# An antibody Fv against a four helix bundle protein

The target is a four helix bundle protein from Prevotellaceae, possibly one domain of it: MNDFYYKKLDAYKIAKEFTIYVYSLIRKFPPFEQYALCDQLRRATVSVPSNIAEGMGRMAIKERVHFLEISYASMTEALCQLDISESLGYITLEELQNAEEISDRLGRVMSGLRKSLNDKLNINQG

The starting Fv is: VH: EVQLVQSGAEVKKPGSSVKVSCKASGGKFDIYGINWVRQAPGQGLEWMGGITLISDTTNYAQKFQGRVTITADESTSTAYMELSSLRSEDTAVYFCARSEFPPSSQFEIWGQGTMVTVSS VL: QSVLTQPPSASGTPGLRVTISCSGSSSNIGRSYVNWYQHLPGTAPKLLIHSNNRPNSGVPDRFSGSKSGTSASLAISGLQSEDEADYYCAARDRDTKSVVFGGGTKLTVL

Folding the sequences together gives this model.
Amino acid sequence: MNDFYYKKLDAYKIAKEFTIYVYSLIRKFPPFEQYALCDQLRRATVSVPSNIAEGMGRMAIKERVHFLEISYASMTEALCQLDISESLGYITLEELQNAEEISDRLGRVMSGLRKSLNDKLNINQG
Amino acid sequence: EVQLVQSGAEVKKPGSSVKVSCKASGGKFDIYGINWVRQAPGQGLEWMGGITLISDTTNYAQKFQGRVTITADESTSTAYMELSSLRSEDTAVYFCARSEFPPSSQFEIWGQGTMVTVSS
Amino acid sequence: QSVLTQPPSASGTPGLRVTISCSGSSSNIGRSYVNWYQHLPGTAPKLLIHSNNRPNSGVPDRFSGSKSGTSASLAISGLQSEDEADYYCAARDRDTKSVVFGGGTKLTVL
């Protein structure tokens, strides 16, 4: 794991973009949400890049795929919470759509990475 | 406080390439987008493409796809736009502009512009 | 042709109000913030209005913006001779992932 190679992955870079954007939105939420919706949203959001990085630190390809799938699920959870946040008036429709566009890019890159890893599993039958 | 300073004017021949630089001073560069907008004589503003620095995500206007390459060097706080296979209609003033985060059409900070003249 | 449609010119009388229209589509103005730029010959464009209707820092209150559906408008009240410039609307097009400008409106102050 020399040179923090996960930082060079497109998936990690886009996940970081997503995380920083969502945090900029959370700053505008009402104080009573700080330990409720905001707490859940922060955890789901940070899990996205965290699980990409953790997966890329694993030697077994199957484990890398597993953590990538957890990252994808965390992204979906964060999007759900952002959708609710828009309905509650905490963020605008434009802000929600910005997050959805970043997640679209991230989802495509994560799917490509998962496919690449699964192709390597067919070689490692031992 | 933040300024974008572009490289100087260039005269180029058809078929060649030009690489324009855009250096940020007086502030951070690393979380914003850098966009390139040109204006040919007698024409309006035309977006060419941009780069979202934190993700290294580039987007190019379809018109320039295949001819334009946008890059950035965070260590020097400098972005670059390279336009290849130049034609006379590429004669224009080229601006860099910093988009606010997240990526958008909101360009608060602009470079001074770089005149590129394409003639034989 | 520009993706966003603006009148090529507009004129107004000092002290009065002028509006400049910008028409787009559901993929751009309908789903993205509209920004407005003032452009004087020989200078870089200047951001006037961002996020549909919010004046940028240092922009006089006489500049205002609005958006309805797939259309947007820039209004300048108390028109001054220094307001003579080219004005552009811009938005992100969410389908093409690009920034699109209007063709520009040349404002003349009579």

HC and LC mark the antibody's heavy and light chains, and residues without either label belong to the target. Numbering is sequential along each chain. Every structure and outcome here comes from prediction, and nothing is measured.

The site is mostly helical and spans two stretches, K13 to Y21 and T92 to R105. CDR-H2 meets the first around E17 and also reaches R105. CDR-H3 lies across I20, Y21 and N98, while the light chain faces the acidic E94 and E101. Each variant is compared with the baseline, the best design up to that point.

## CDR-H3 and its surroundings

Upon the swaps HC L53→V and HC F101→L, the complex is predicted to form more readily. HC F101 packs against E17, I20 and Y21, whereas the leucine keeps only I20. HC 53 has no stable contact in either form. HC T52 gains E17, but HC I54 leaves I20 and HC D56 loses its salt bridge to K13. These contacts do not explain the gain. Both swaps enter the baseline.

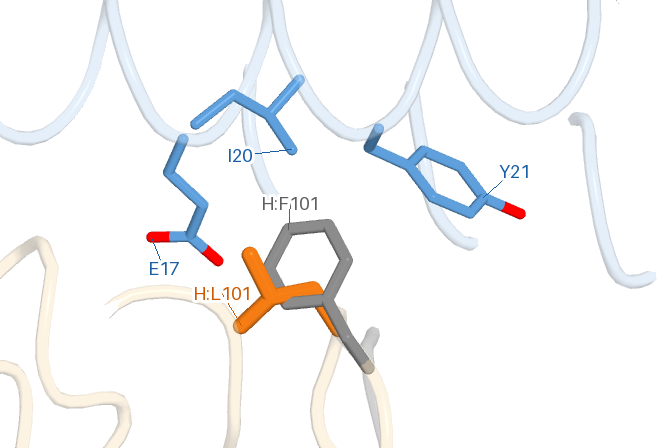
HC F101→L beside E17, I20 and Y21, with the old side chain gray, the new one orange and target residues blue. In every panel, a dashed line is a polar contact in that particular model; the text goes by what most predictions agree on, which may be fewer bonds.

The variant with HC D30→E, HC P102→F and LC P55→R is classed as enhancing predicted affinity. The proline at HC 102 touches Y21 and N98, and phenylalanine extends that reach to E101 and I102. Its neighbor HC L101 now adds E17 and Y21. The larger ring plausibly buries more nonpolar surface, although the other swaps, which make no lasting contact, may contribute. All three are carried forward.

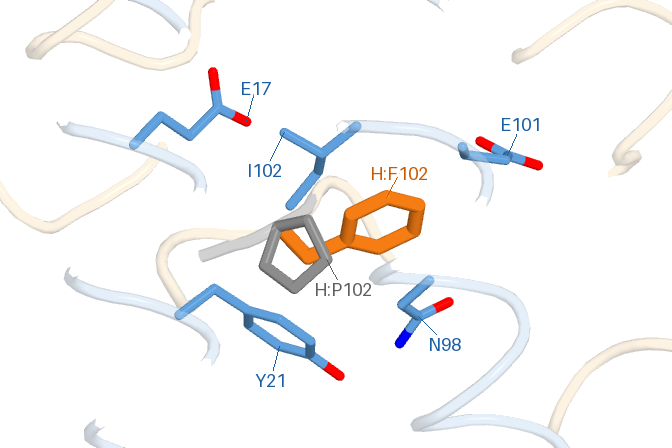
HC P102→F among E17, Y21, N98, E101 and I102.

Due to HC E100→S and HC S104→P, the modelled interaction is undermined. Neither position holds the target before or after, yet HC F102 loses its packing against E101. The swaps may alter the loop that presents the ring. The baseline stays.

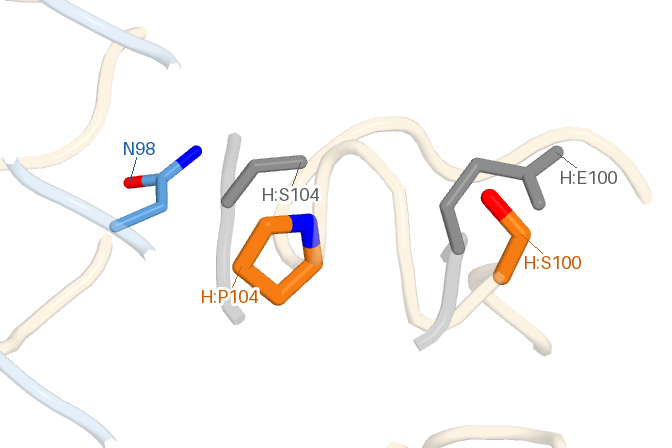
HC E100→S and HC S104→P, shown with N98.

Upon HC I54→D, HC L101→V and HC F102→Q, the complex is expected to form far less readily. In the baseline, HC I54 rests against K16 and E17, while the other two cover the patch around Y21. The variant cannot be placed reliably, so its contacts are unknown. Lost hydrophobic bulk and a new carboxylate near E17 are both plausible costs.

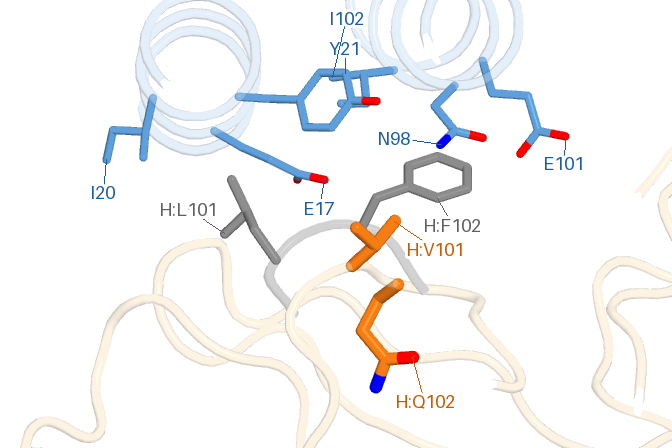
HC L101→V and HC F102→Q laid onto the baseline's pose, with I20, Y21, N98 and I102.

## The flanking loops and the center

The combination of HC L101→V, LC R92→G and LC R94→L is classed as strongly reducing predicted affinity. Both arginines form salt bridges with E101 in the baseline, and LC R94 also hydrogen-bonds to N98. No dependable binding geometry emerges, but neither glycine nor leucine can supply that charge pairing. The shorter side chain at HC 101 may also matter.

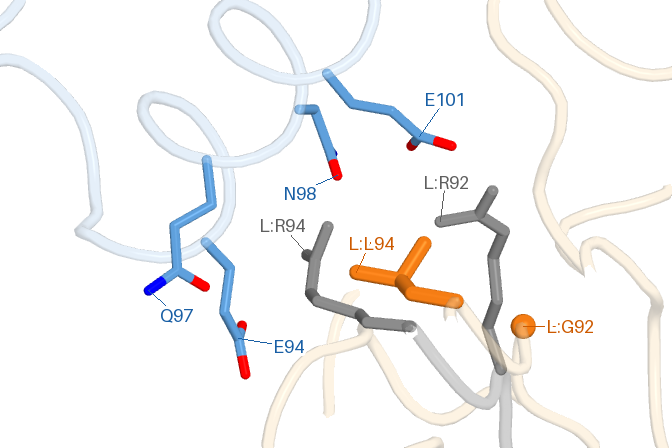
LC R92→G and LC R94→L, with E94, Q97, N98 and E101.

Due to HC T52→N, HC S55→G and LC S32→T, the computed interaction is severely undermined. Beforehand, HC T52 leans on E17, HC S55 fits against K13 and I14 while hydrogen-bonding to E17, and LC S32 only grazes E94. The new arrangement is uncertain. Glycine removes a hydroxyl and loosens the backbone, which could account for part of the loss.

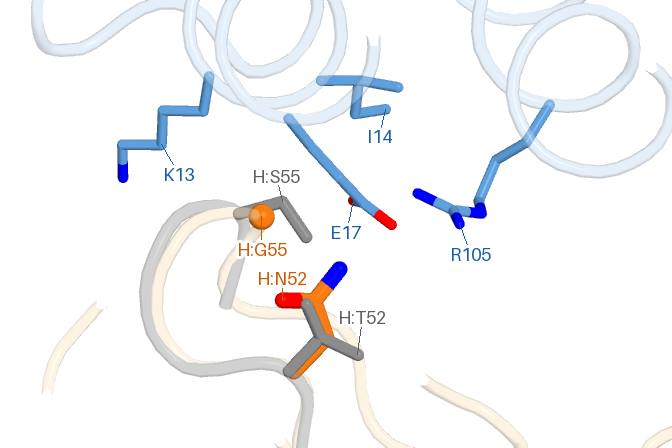
HC T52→N and HC S55→G laid onto the baseline's pose, with K13, I14, E17 and R105.

Upon HC L101→R, LC R31→Y and LC S32→D, the complex is predicted to form much less readily. The original light-chain residues merely brush Q97 and E94, whereas the leucine sits against E17, I20 and Y21. The variant has no trustworthy placement. Arginine may be too long and polar for the leucine's spot, and aspartate may repel E94.

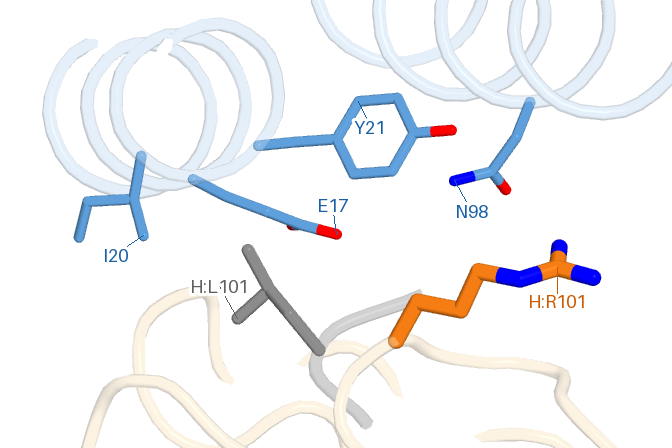
HC L101→R, with E17, I20, Y21 and N98.

The pair HC S104→P and LC Y33→D is classed as affinity-reducing in the prediction. Aspartate keeps the tyrosine's packing and backbone hydrogen bond with E94, but loses the hydrogen bond to T92 and brings a negative charge close to E94. Repulsion is a reasonable explanation, though the proline, still without a stable contact, could share responsibility.

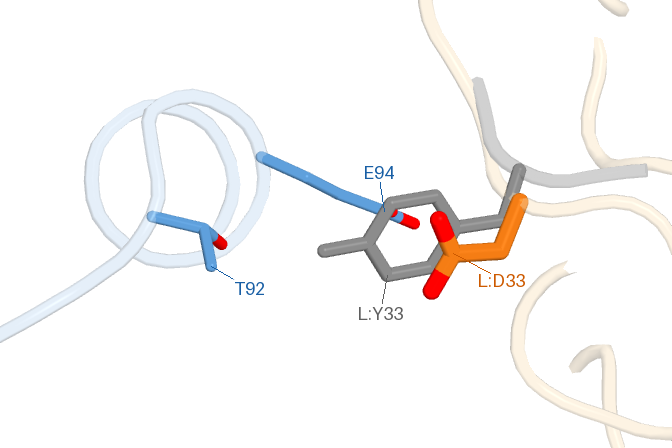
LC Y33→D beside T92 and E94.

Due to HC F102→S, LC R92→H and LC R94→S, the modelled interaction is greatly weakened. Serine at HC 102 only skims Y21 and N98. Both salt bridges to E101 vanish, as does the hydrogen bond to N98, and the histidine scarcely reaches E94. HC L101 also loses Y21, and LC Y33 shifts its packing from E94 to T92. Packing and charge pairing fall together, so their costs cannot be separated.

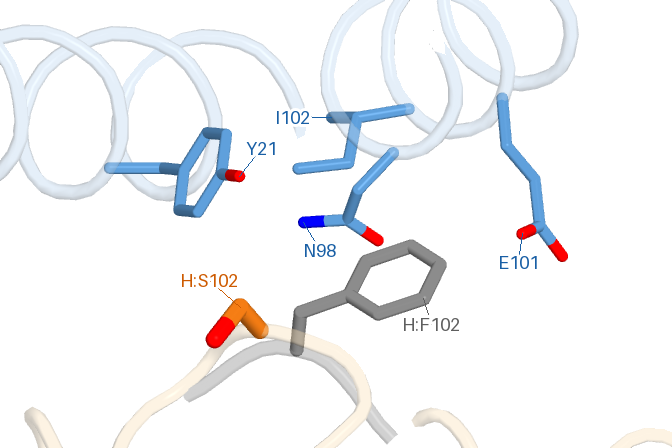
HC F102→S, with Y21, N98, E101 and I102.

## Around target R105 and E101

Upon HC T57→S and HC S104→P, the complex is expected to form far less readily. Serine preserves the hydrogen bond to R105 but loses the packing, presumably because it lacks threonine's methyl group. The proline makes no steady contact, and HC F102 again loses E101. Each variant carrying this proline falls behind, although it is never tested alone.

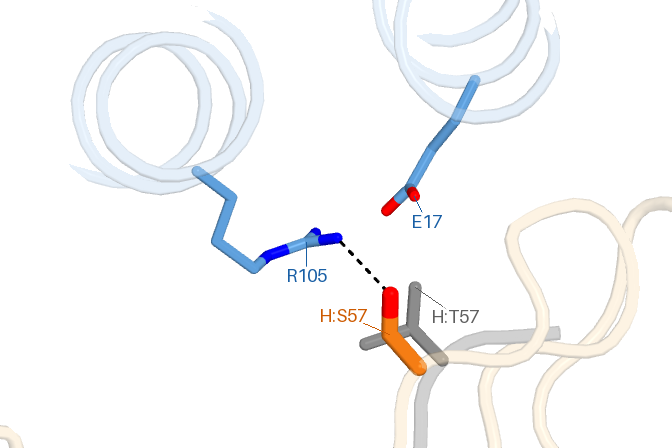
HC T57→S, with E17 and R105.

The variant with HC F102→L and LC R94→K is classed as sharply reducing predicted affinity. Leucine retains Y21, N98 and I102, and lysine retains the hydrogen bond to N98, but both lose E101. Conserving hydrophobicity and charge seems insufficient here: the shape of the ring, of arginine's broad guanidinium group, or of both probably matters.

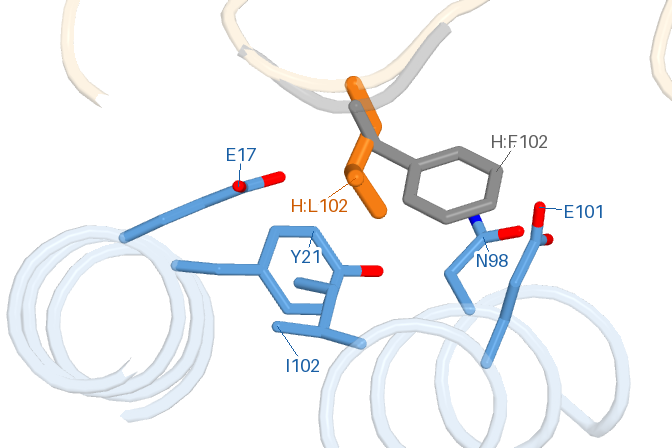
HC F102→L among E17, Y21, N98, E101 and I102.

## The patch around target Y21

Due to HC T57→S, HC L101→Q and HC Q106→D, the computed interaction is heavily undermined. Glutamine at HC 101 keeps Y21 but gives up E17 and I20, suggesting that an amide suits this patch poorly. HC S57 keeps only the hydrogen bond to R105, HC F102 loses E101, and HC 106 has no stable contact either way. A restored salt bridge from HC D56 to K13 does not compensate.

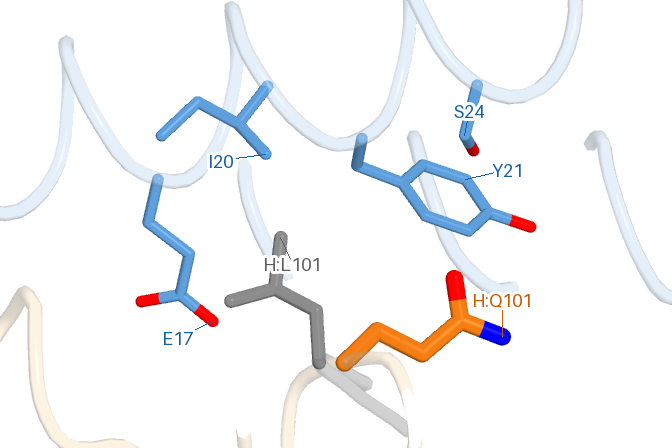
HC L101→Q, with E17, I20, Y21 and S24.

Upon HC L101→F and LC R31→H, the complex is predicted to form less readily. The ring keeps I20 and Y21 but trades E17 for S24, while LC 31 grazes Q97 in both forms. This agrees with the first variant in suggesting that leucine fits better, though each comparison includes another swap.

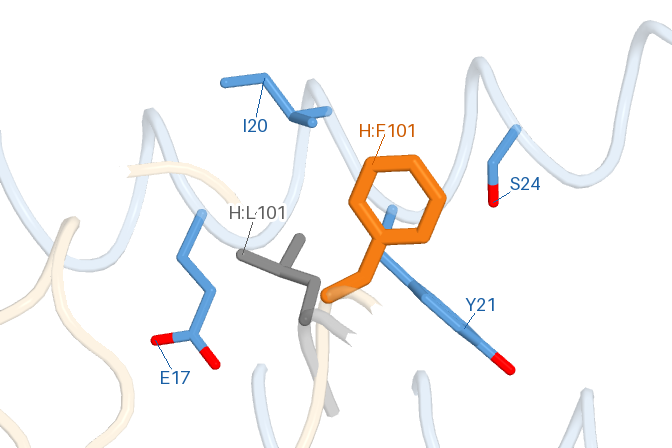
HC L101→F, with E17, I20, Y21 and S24.

The set HC F102→Y, LC S32→D and LC R94→K is classed as strongly affinity-reducing in the prediction. Tyrosine lies against E17 and I102, giving up Y21, N98 and E101. Lysine again misses the salt bridge to E101, and aspartate, like the serine before it, only brushes E94. The displaced ring and the missing bridge are both candidate causes.

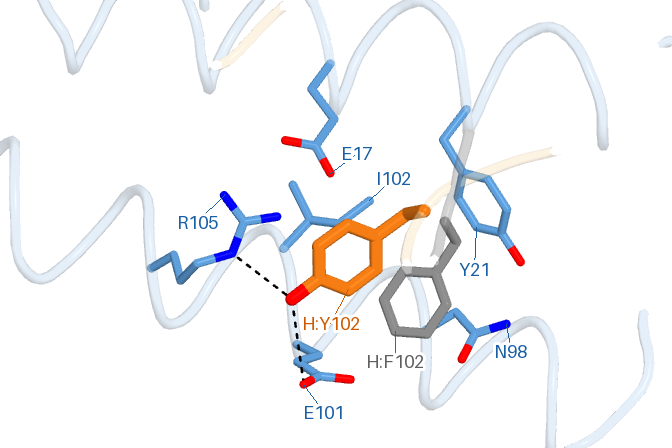
HC F102→Y, with E17, Y21, N98, E101, I102 and R105.

Due to HC I54→T, HC L101→V and HC F102→Y, the modelled interaction is undermined. All three positions keep their packing partners, threonine adds I20, and tyrosine adds a hydrogen bond to E101, so the contacts do not explain the decline. They do suggest that neither the valine nor the tyrosine necessarily disrupts the interface.

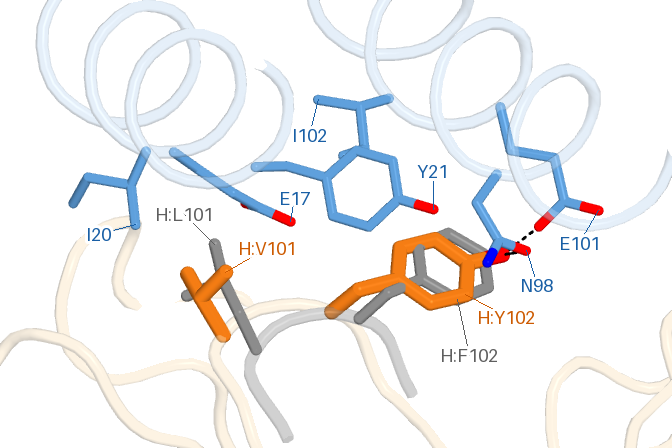
HC L101→V and HC F102→Y, with E17, I20, Y21, N98, E101 and I102.

## What the target wants

The best design overall is the second variant, carrying HC D30→E, HC L53→V, HC F101→L, HC P102→F and LC P55→R. It is predicted to bind better than the start, with moderate confidence in its interface.

Its sequence is: VH: EVQLVQSGAEVKKPGSSVKVSCKASGGKFEIYGINWVRQAPGQGLEWMGGITVISDTTNYAQKFQGRVTITADESTSTAYMELSSLRSEDTAVYFCARSELFPSSQFEIWGQGTMVTVSS VL: QSVLTQPPSASGTPGLRVTISCSGSSSNIGRSYVNWYQHLPGTAPKLLIHSNNRRNSGVPDRFSGSKSGTSASLAISGLQSEDEADYYCAARDRDTKSVVFGGGTKLTVL

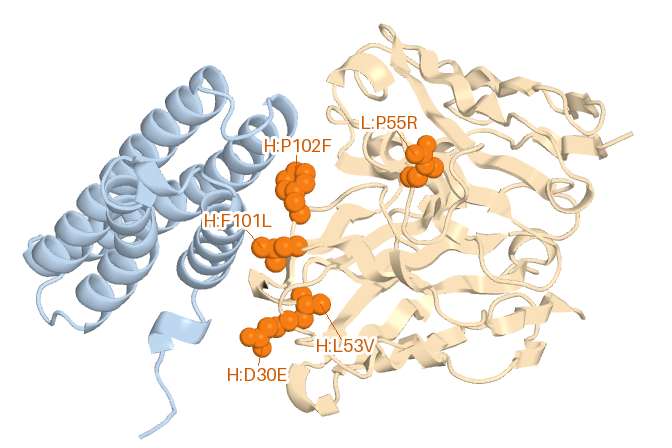
The final complex, with the target pale blue, the binder pale orange and side chains that differ from the start as orange spheres.

The predictions favor a hydrophobic center: leucine at HC 101 against E17, I20 and Y21, and phenylalanine at HC 102 against Y21, N98, E101 and I102. Beside it, they favor arginines at LC 92 and LC 94 to pair with E101, and tyrosine at LC 33 to meet T92 and E94. CDR-H2 supplies packing through HC T52 and HC I54, and small hydrogen-bonding side chains through HC S55 at E17 and HC T57 at R105.

They disfavor small or strongly polar replacements in the center, acidic residues near E94, lysine at LC 94, trimming HC S55 or HC T57, and proline at HC 104. Because every variant combines swaps, each single-position preference remains an inference.